Reshaping a nanobody against a tail fiber assembly protein

The target is a tail fiber assembly protein from Pseudoalteromonas, possibly a single domain of it: MIVSLIHNGIQYTNFSAEALLAEGVPESVIDEAQHSQDWEEVRSKRNQLLTQCDWTQMADVGMSEVQKQDWLDYRQALRDIPTQASNPQEINWPAIPSGE

The starting nanobody, numbered sequentially rather than by an antibody scheme, is: QVQLQESGGGLVQAGGSLRLSCAASGSSISDAPAGWYRQAPGKQREFVAISYIGGTFYAGSVKGRFTISRDNAKNTVYLQMNSLEPEDTAVYYCNVLIGTDLYWGQGTQVTVSA

The two are predicted to dock like this:
């Protein structure tokens, strides 16, 4: 597992946990950086998925009312991702609507 | 690792046509939602077209002029752009959603001169 962090004024970029421990970085600092990095990745993925379906929110897209609601539900599930679980590895990613 | 490579961009006069290609490697995209987006200088990236199991949809500004299609044998998504206008000038990007993971290409420049 690769992380980047700053400890005692030193920037470590793309180090393994083993390499950071060998440099004298405490395990608790490594764990905190990993946790924060994992959540940043979750939020980044969620934002990418929202962007890919922004077209469903445009006024001139010809979708049925059922399709519109299915996409609204999907987008709401995405917006709720950060509150779904405390552990980023436990996130259940919603699937896109299968269509009508 | 999945990779997308756009091609087919270039310089064309207004009224002309171009066909963009988005070739995928590392995974099949036959059933995956695939879309085209574009970004003009100084503007935000905007939706152009999408193809997925629920249908094919276009931004109002390109409807009737642009057509998205697929060639499963080549693992490739296309954007046929007809009746091009100077306002279509932008970098065009494809993306594909495989499972829950979204992949983007590097982009191809389209320039439409008056």
């Amino acid at each position: 597992m690769i992380v980047s962090l700053i400890h005692n004024g030193i920037q470590y970029t793309n180090f393994s946990a083993e390499a950071l421990l060998a440099e004298g970085v405490p395990e608790s600092v490594i764990d905190e950086a990993q946790h924060s990095q994992d959540w940043e990745e979750v939020r980044s993925k969620r934002n990418q998925l929202l962007t890919q379906c922004d077209w469903t929110q445009m006024a001139d897209v010809g979708m049925s009312e059922v399709q519109k609601q299915d996409w609204l539900d999907y987008r709401q599930a995405l917006r709720d991702i950060p509150t779904q679980a405390s552990n980023p590895q436990e996130i259940n990613w919603p699937a896109i609507p299968s269509g009508e | 690792q999945v990779q997308l490579q756009e091609s087919g961009g270039g310089l064309v006069q207004a009224g002309g046509s171009l066909r963009l290609s988005c070739a995928a490697s590392g995974s099949s995209i036959s059933d995956a939602p695939a879309g085209w987006y574009r970004q003009a200088p100084g503007k935000q990236r905007e939706f152009v077209a999408i193809s997925y199991i629920g249908g094919t949809f276009y931004a109002g500004s390109v409807k009737g002029r642009f057509t998205i299609s697929r060639d499963n044998a080549k693992n490739t998504v296309y954007l046929q752009m007809n009746s091009l206008e100077p306002e279509d000038t932008a970098v065009y990007y494809c993306n594909v959603l495989i499972g829950t993971d979204l992949y983007w290409g590097q982009g191809t420049q389209v320039t439409v001169s008056a």

Every structure and binding effect here is computed, not measured.

What does F57Y do in the binder's CDR2 loop? It is predicted to be harmless, with no gain. Both rings rest against the target's Trp55, Val61 and Met63, and the added hydroxyl finds no steady partner. The starting design remains the incumbent, the best so far, and stays so until a candidate beats it.

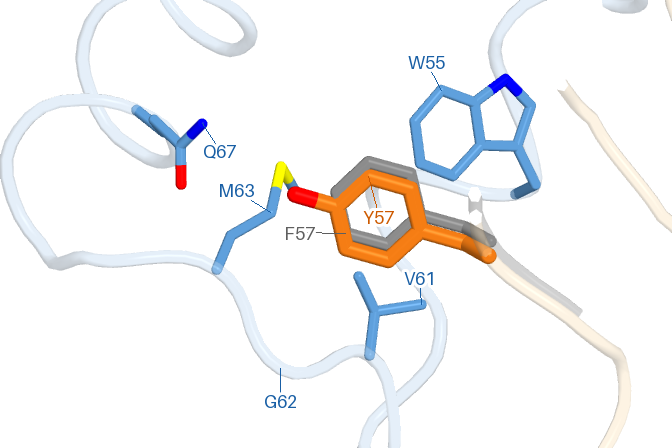
F57Y near the target's Trp55, Val61 and Met63, with the old side chain gray, the new one orange and target residues blue. Dashes in these pictures mark polar contacts in a single prediction; a bond that most other predictions lack is treated as absent in the text.

How does T100W fare in CDR3? The calculation is indifferent. Threonine hydrogen-bonds to the target's Lys45 and touches Trp93. Tryptophan gives up that bonding, lies against Lys45, Leu49 and Trp93, and bonds to the backbone of Pro94. The binder's Trp104 also loses its bond to target Gln48, so gains and losses may cancel.

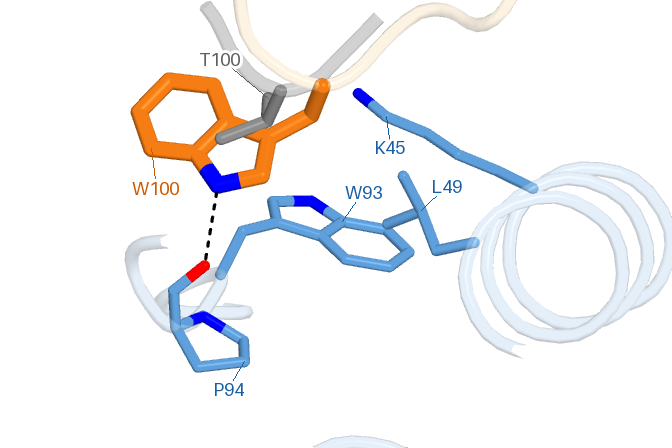
T100W with the target's Lys45, Leu49, Trp93 and Pro94.

What about Y52A, in CDR2? This candidate is a far poorer predicted binder. The binder's Tyr52 nestles against the target's Trp55 and Trp71 and hydrogen-bonds to the latter. Alanine is probably too small to cover that aromatic surface, and the complex cannot be placed reliably.

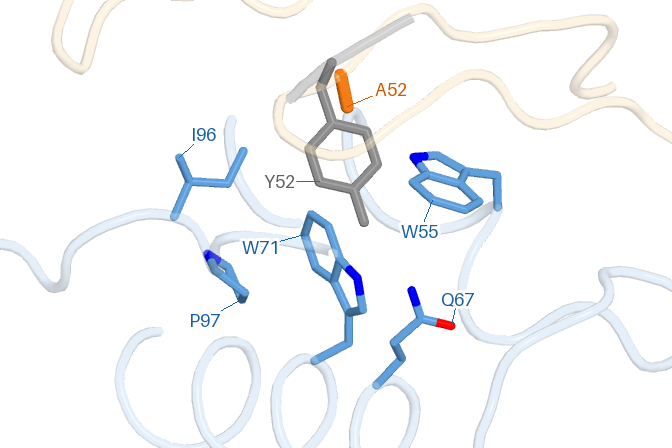
Y52A near the target's Trp55 and Trp71.

Can the binder carry a charge at position 57, through F57D? The calculation strongly disfavors it, and no trustworthy pose emerges. Phenylalanine and tyrosine both suit the greasy patch formed by the target's Trp55, Val61 and Met63. Aspartate would likely cover less of it and pay to shed water without a countercharge.

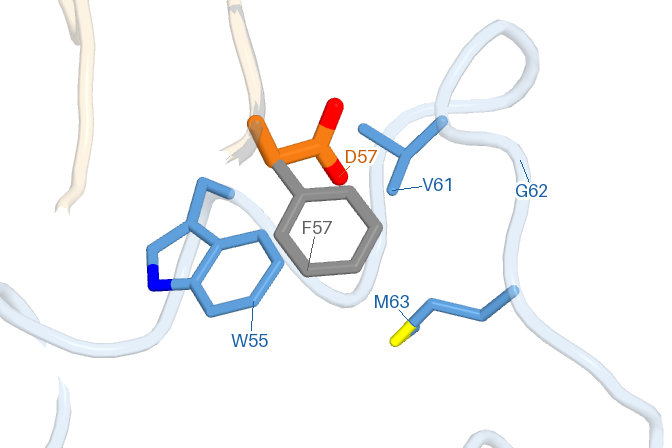
F57D laid onto the earlier design's pose, with the target's Trp55, Val61 and Met63.

What happens with Y52F, which removes only a hydroxyl? The result is a predicted loss. Phenylalanine cannot make tyrosine's hydrogen bond to the target's Trp71, which may matter in this design. With the binding arrangement uncertain, though, the cause cannot be pinned down.

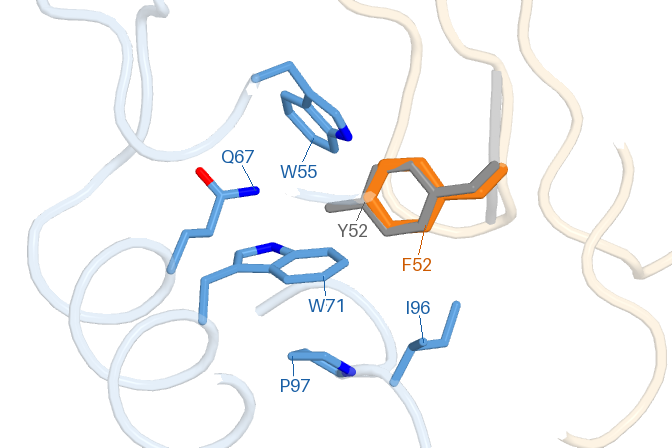
Y52F near the target's Trp55 and Trp71.

Does P33I, in CDR1, change things? It comes out level in the calculation. Proline contacts the target's Ile96, and isoleucine reaches Trp71 as well. Elsewhere, binder Asn95 gains a hydrogen bond to target Gln52, while binder Trp104 loses its bond to Gln48. The wider reach brings no net advantage.

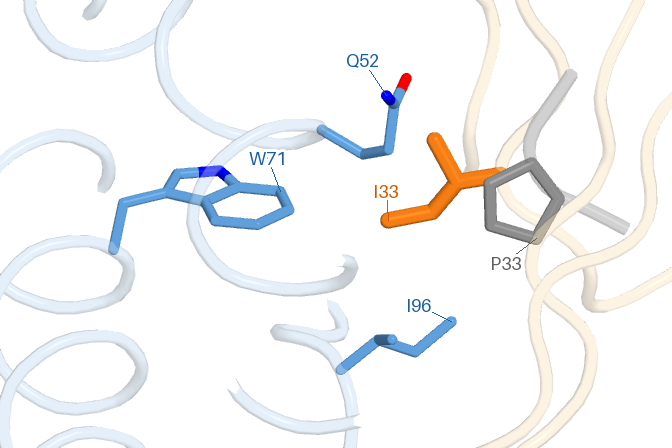
P33I with the target's Gln52, Trp71 and Ile96.

How does the polar replacement Y52N perform? It is predicted to be harmful, and the pose is again unresolved. Asparagine can form hydrogen bonds, but it presumably offers too little nonpolar surface to stand in for tyrosine against the target's Trp55 and Trp71.

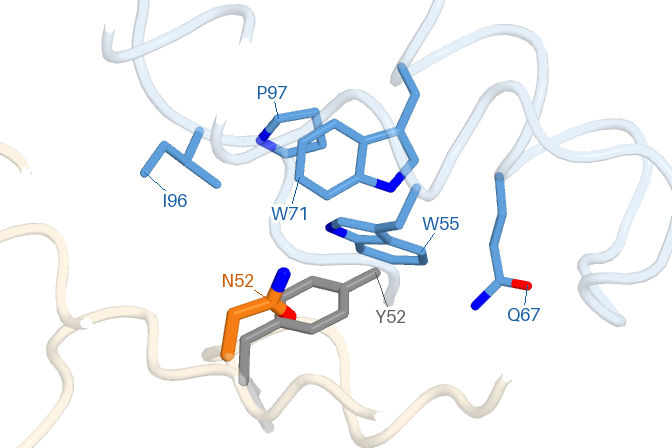
Y52N near the target's Trp55 and Trp71.

What comes of A59W, at the end of CDR2? Predicted binding is about the same. Alanine has no lasting contact, whereas tryptophan leans on the target's Met58 and Asp60. Evidently a new contact need not make a better design.

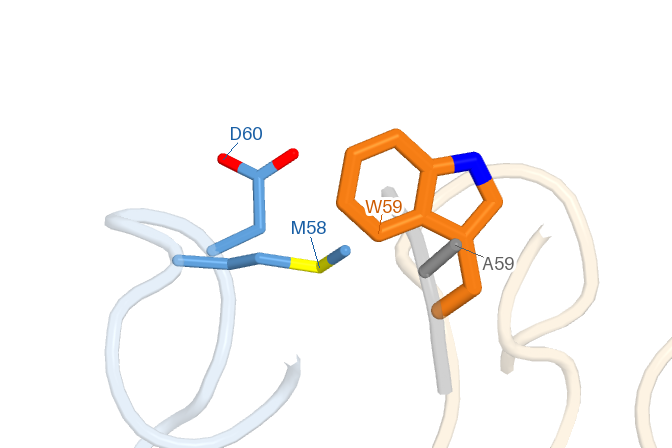
A59W with the target's Met58 and Asp60.

What is the effect of D101Y, in CDR3? The replacement is computed to be neutral. Aspartate's salt bridge to the target's Lys45 gives way to a ring lying against that lysine, and binder Trp104 no longer bonds to target Gln48. Lysine has a hydrocarbon stem as well as a charged tip, which may explain why either partner serves.

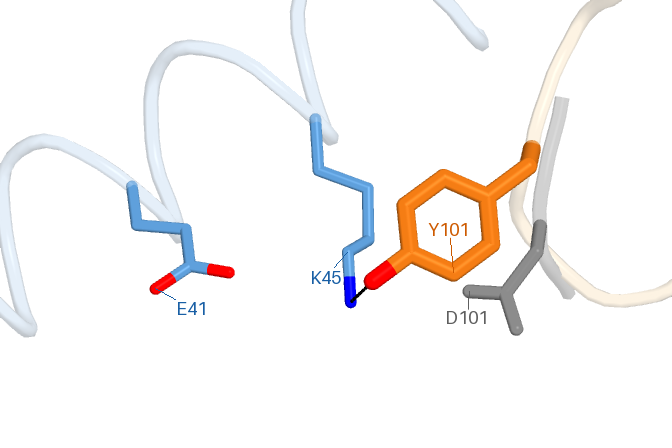
D101Y with the target's Glu41 and Lys45.

And L102H, next door? It brings neither a predicted gain nor a loss. Leucine sits against the target's Gln48 and Gln52, while histidine only grazes Thr51, and the nanobody shifts. Binder Pro33 moves from target Ile96 to Gln52, and binder Tyr37 from the Gln52 backbone to Met58. Binder Phe47 leaves Trp55 and forms a backbone hydrogen bond to Asp60. This different fit offers no advantage.

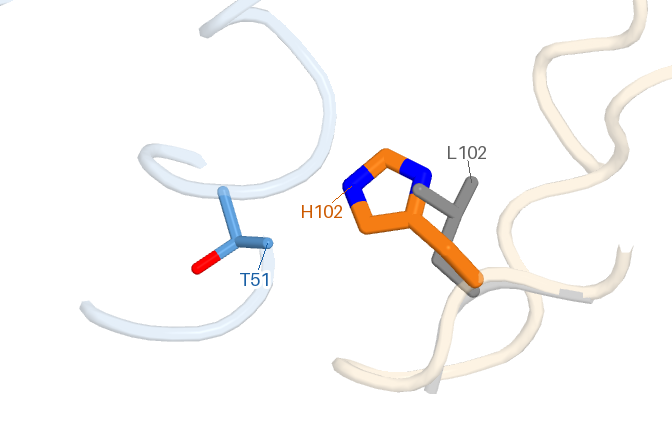
L102H with the target's Thr51, the old binder laid onto the new pose.

How does the binder respond to G99Y, in CDR3? This replacement is favored by the calculation and gives a new incumbent. The contacts do not explain why, as neither glycine nor tyrosine touches the target consistently. Binder Thr100 even loses its backbone bond to target Lys45, and binder Leu102 and Trp104 let go of Gln48. Replacing a flexible glycine might steady the loop, but that is conjecture.

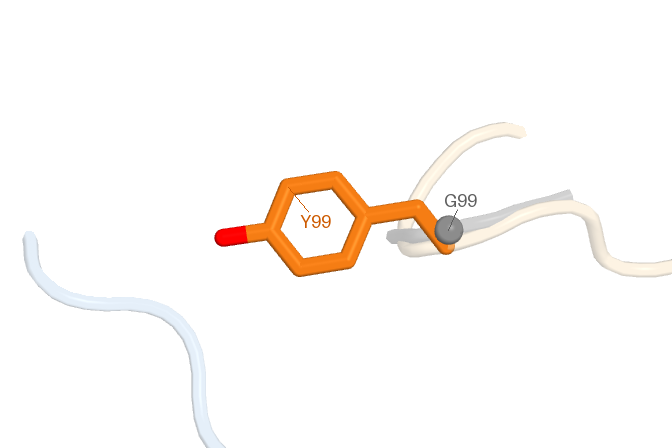
G99Y, with no target residue close enough to draw.

What does G55P do to CDR2 in this incumbent? It causes a large predicted loss and leaves no dependable pose. The binder's Gly55 has no steady target contact, so the problem probably lies in the loop itself. Glycine allows backbone angles that proline's ring forbids.

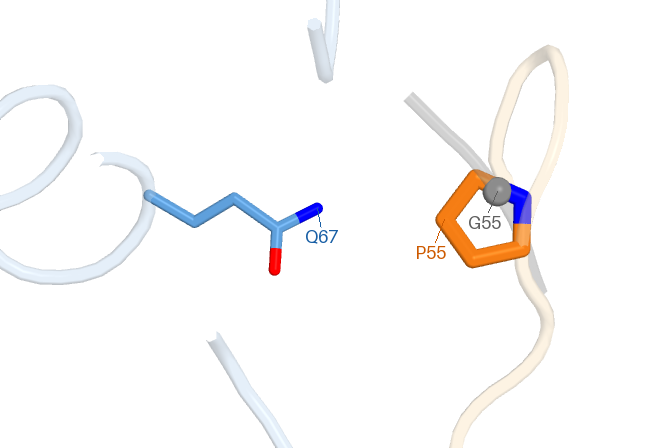
G55P near the target's Gln67.

Where does Y58Q, also in CDR2, leave the design? It becomes a poorer predicted binder. The binder's Tyr58 only brushes the target's Asp60 and Val61, and glutamine makes no regular contact. So faint a touch hardly explains the loss, and the ring may instead support the binder's own structure.

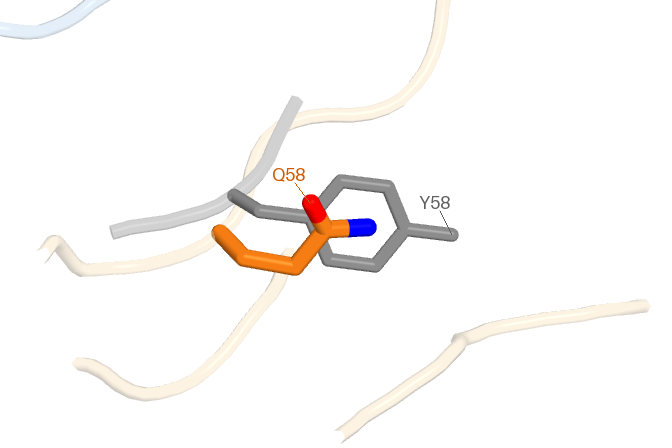
Y58Q, with no target residue close enough to draw.

What about P33M, back in CDR1? It is a predicted gain, and this candidate takes over as incumbent, keeping G99Y. Where proline meets only the target's Ile96, methionine also reaches Trp55 and Trp71. Its long, flexible chain may fit this hydrophobic pocket better than branched isoleucine, though that was tried before G99Y.

The effects extend to CDR3. Binder Tyr99 now hydrogen-bonds to the backbone of target Trp93 and rests on Ala95, and binder Thr100 meets Leu49. Binder Tyr37, meanwhile, loses its bond to the backbone of target Gln52.

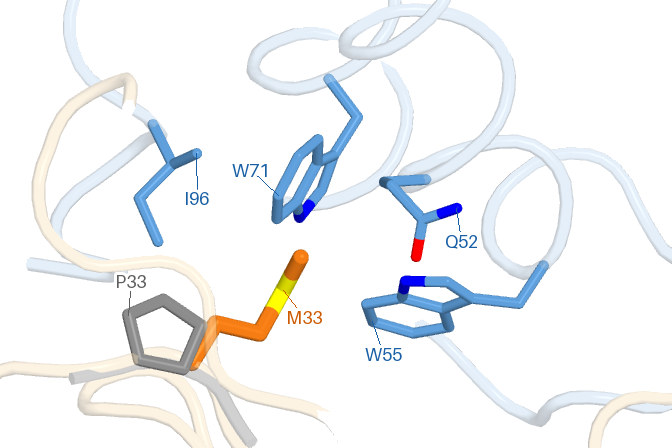
P33M with the target's Gln52, Trp55, Trp71 and Ile96.

How does G55P behave with Met33 in place? Once more it is strongly disfavored by the calculation. Unlike glycine, proline skims the target's Val61, but the loop's contacts rearrange. Binder Tyr52 loses its packing on Trp55 and its bond to Trp71, and binder Gly54 loses its backbone bond to Gln67. New contacts, from binder Tyr52 and Leu97 to target Ile96 and from binder Ile53 to target Gly99, do not compensate. This supports the idea that proline distorts CDR2.

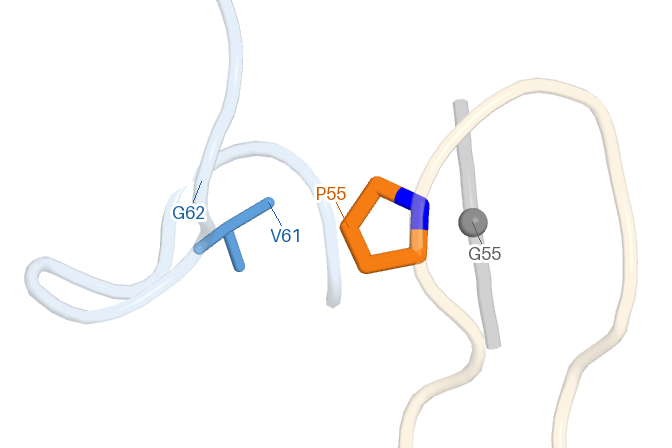
G55P with the target's Val61 and Gly62, the old binder laid onto the new pose.

What does Y58F make of the incumbent? Its predicted binding is essentially unchanged. Either ring just glances off the target's Val61, and binder Leu102 regains contact with target Gln48. Set beside the glutamine result, this suggests that the ring matters and the hydroxyl is dispensable.

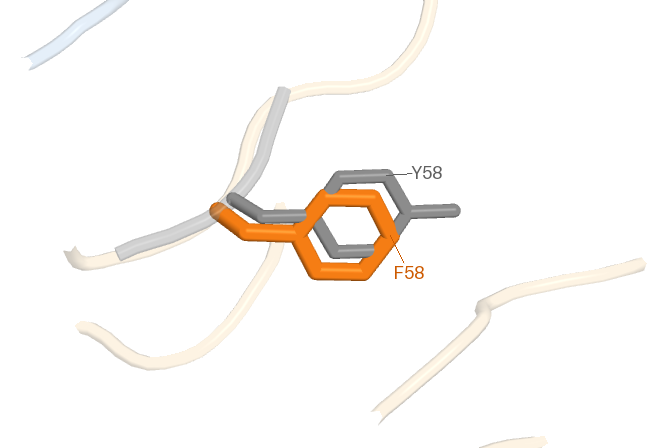
Y58F, with no target residue close enough to draw.

Does S28I, in CDR1, make a difference? The calculation sees next to none. Neither serine nor isoleucine stays in contact with the target, so the extra hydrophobic surface appears to go unused.

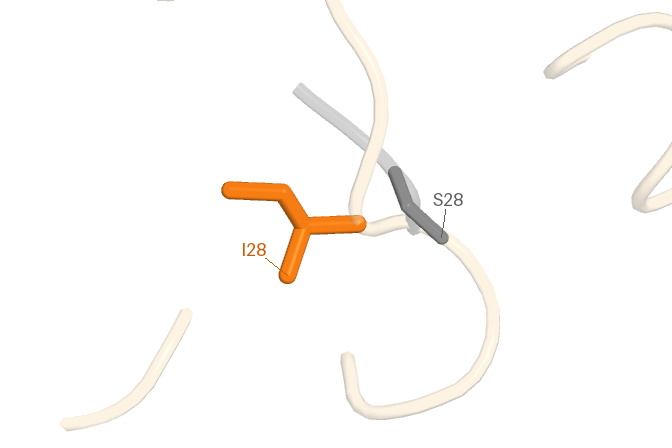
S28I, with no target residue close enough to draw.

How does Y52L play out? It is predicted to be harmless, and the incumbent stands. Leucine keeps the packing against the target's Trp55 and Trp71 without tyrosine's hydrogen bond. Binder Phe47, Leu97 and Tyr99 pick up target Val61, Ile96 and Trp93, respectively, while binder Met33, Ile53 and Tyr99 release Ile96, Ser98 and Ala95.

The hydrogen bond is therefore not essential here. The earlier loss with phenylalanine could reflect its shape, or the absence of Met33 and Tyr99 in that candidate.

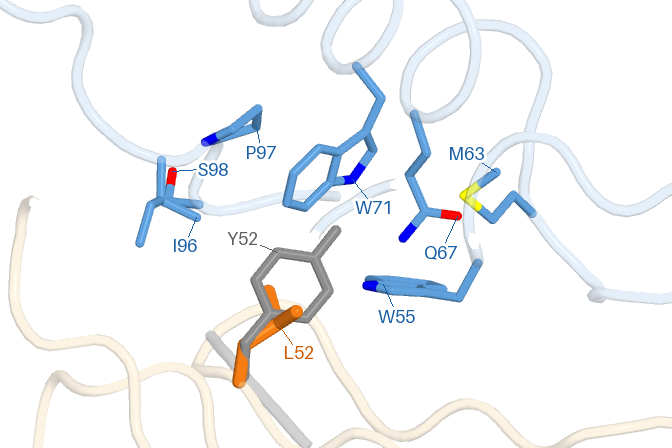
Y52L with the target's Trp55, Trp71 and Ile96.

The best design overall carries G99Y and P33M. It is a far better predicted binder than the start, with moderate confidence in the modelled interface. Its sequence is: QVQLQESGGGLVQAGGSLRLSCAASGSSISDAMAGWYRQAPGKQREFVAISYIGGTFYAGSVKGRFTISRDNAKNTVYLQMNSLEPEDTAVYYCNVLIYTDLYWGQGTQVTVSA

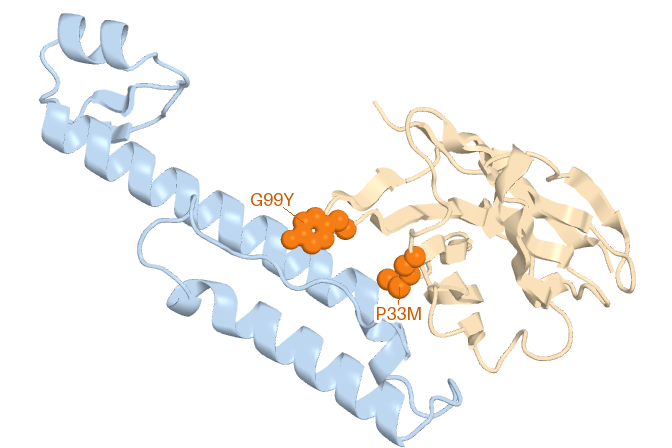
The final complex, target pale blue and binder pale orange, with the side chains changed by G99Y and P33M as orange spheres.

What does this target want from a binder? The predictions favor hydrophobic cover for its Trp55 and Trp71, supplied by the binder's Met33, Phe47, Ile50, Tyr52 and Phe57. Methionine is the preferred choice at binder position 33. Position 52 takes tyrosine, or leucine in the improved design, while position 57 suits an aromatic ring against the target's Trp55, Val61 and Met63. The binder's Gly55 and a ring at 58 are worth keeping, probably for structural reasons.

In CDR3, the calculation prefers tyrosine to glycine at 99, where it ultimately meets the target's Trp93 and Ala95. Binder positions 100 to 102, facing target Lys45, Leu49 and Gln52, tolerate quite different side chains. The predictions argue against alanine, asparagine or phenylalanine at binder position 52, proline at 55, aspartate at 57 and glutamine at 58, and they give no reward for added bulk at 28 or 59.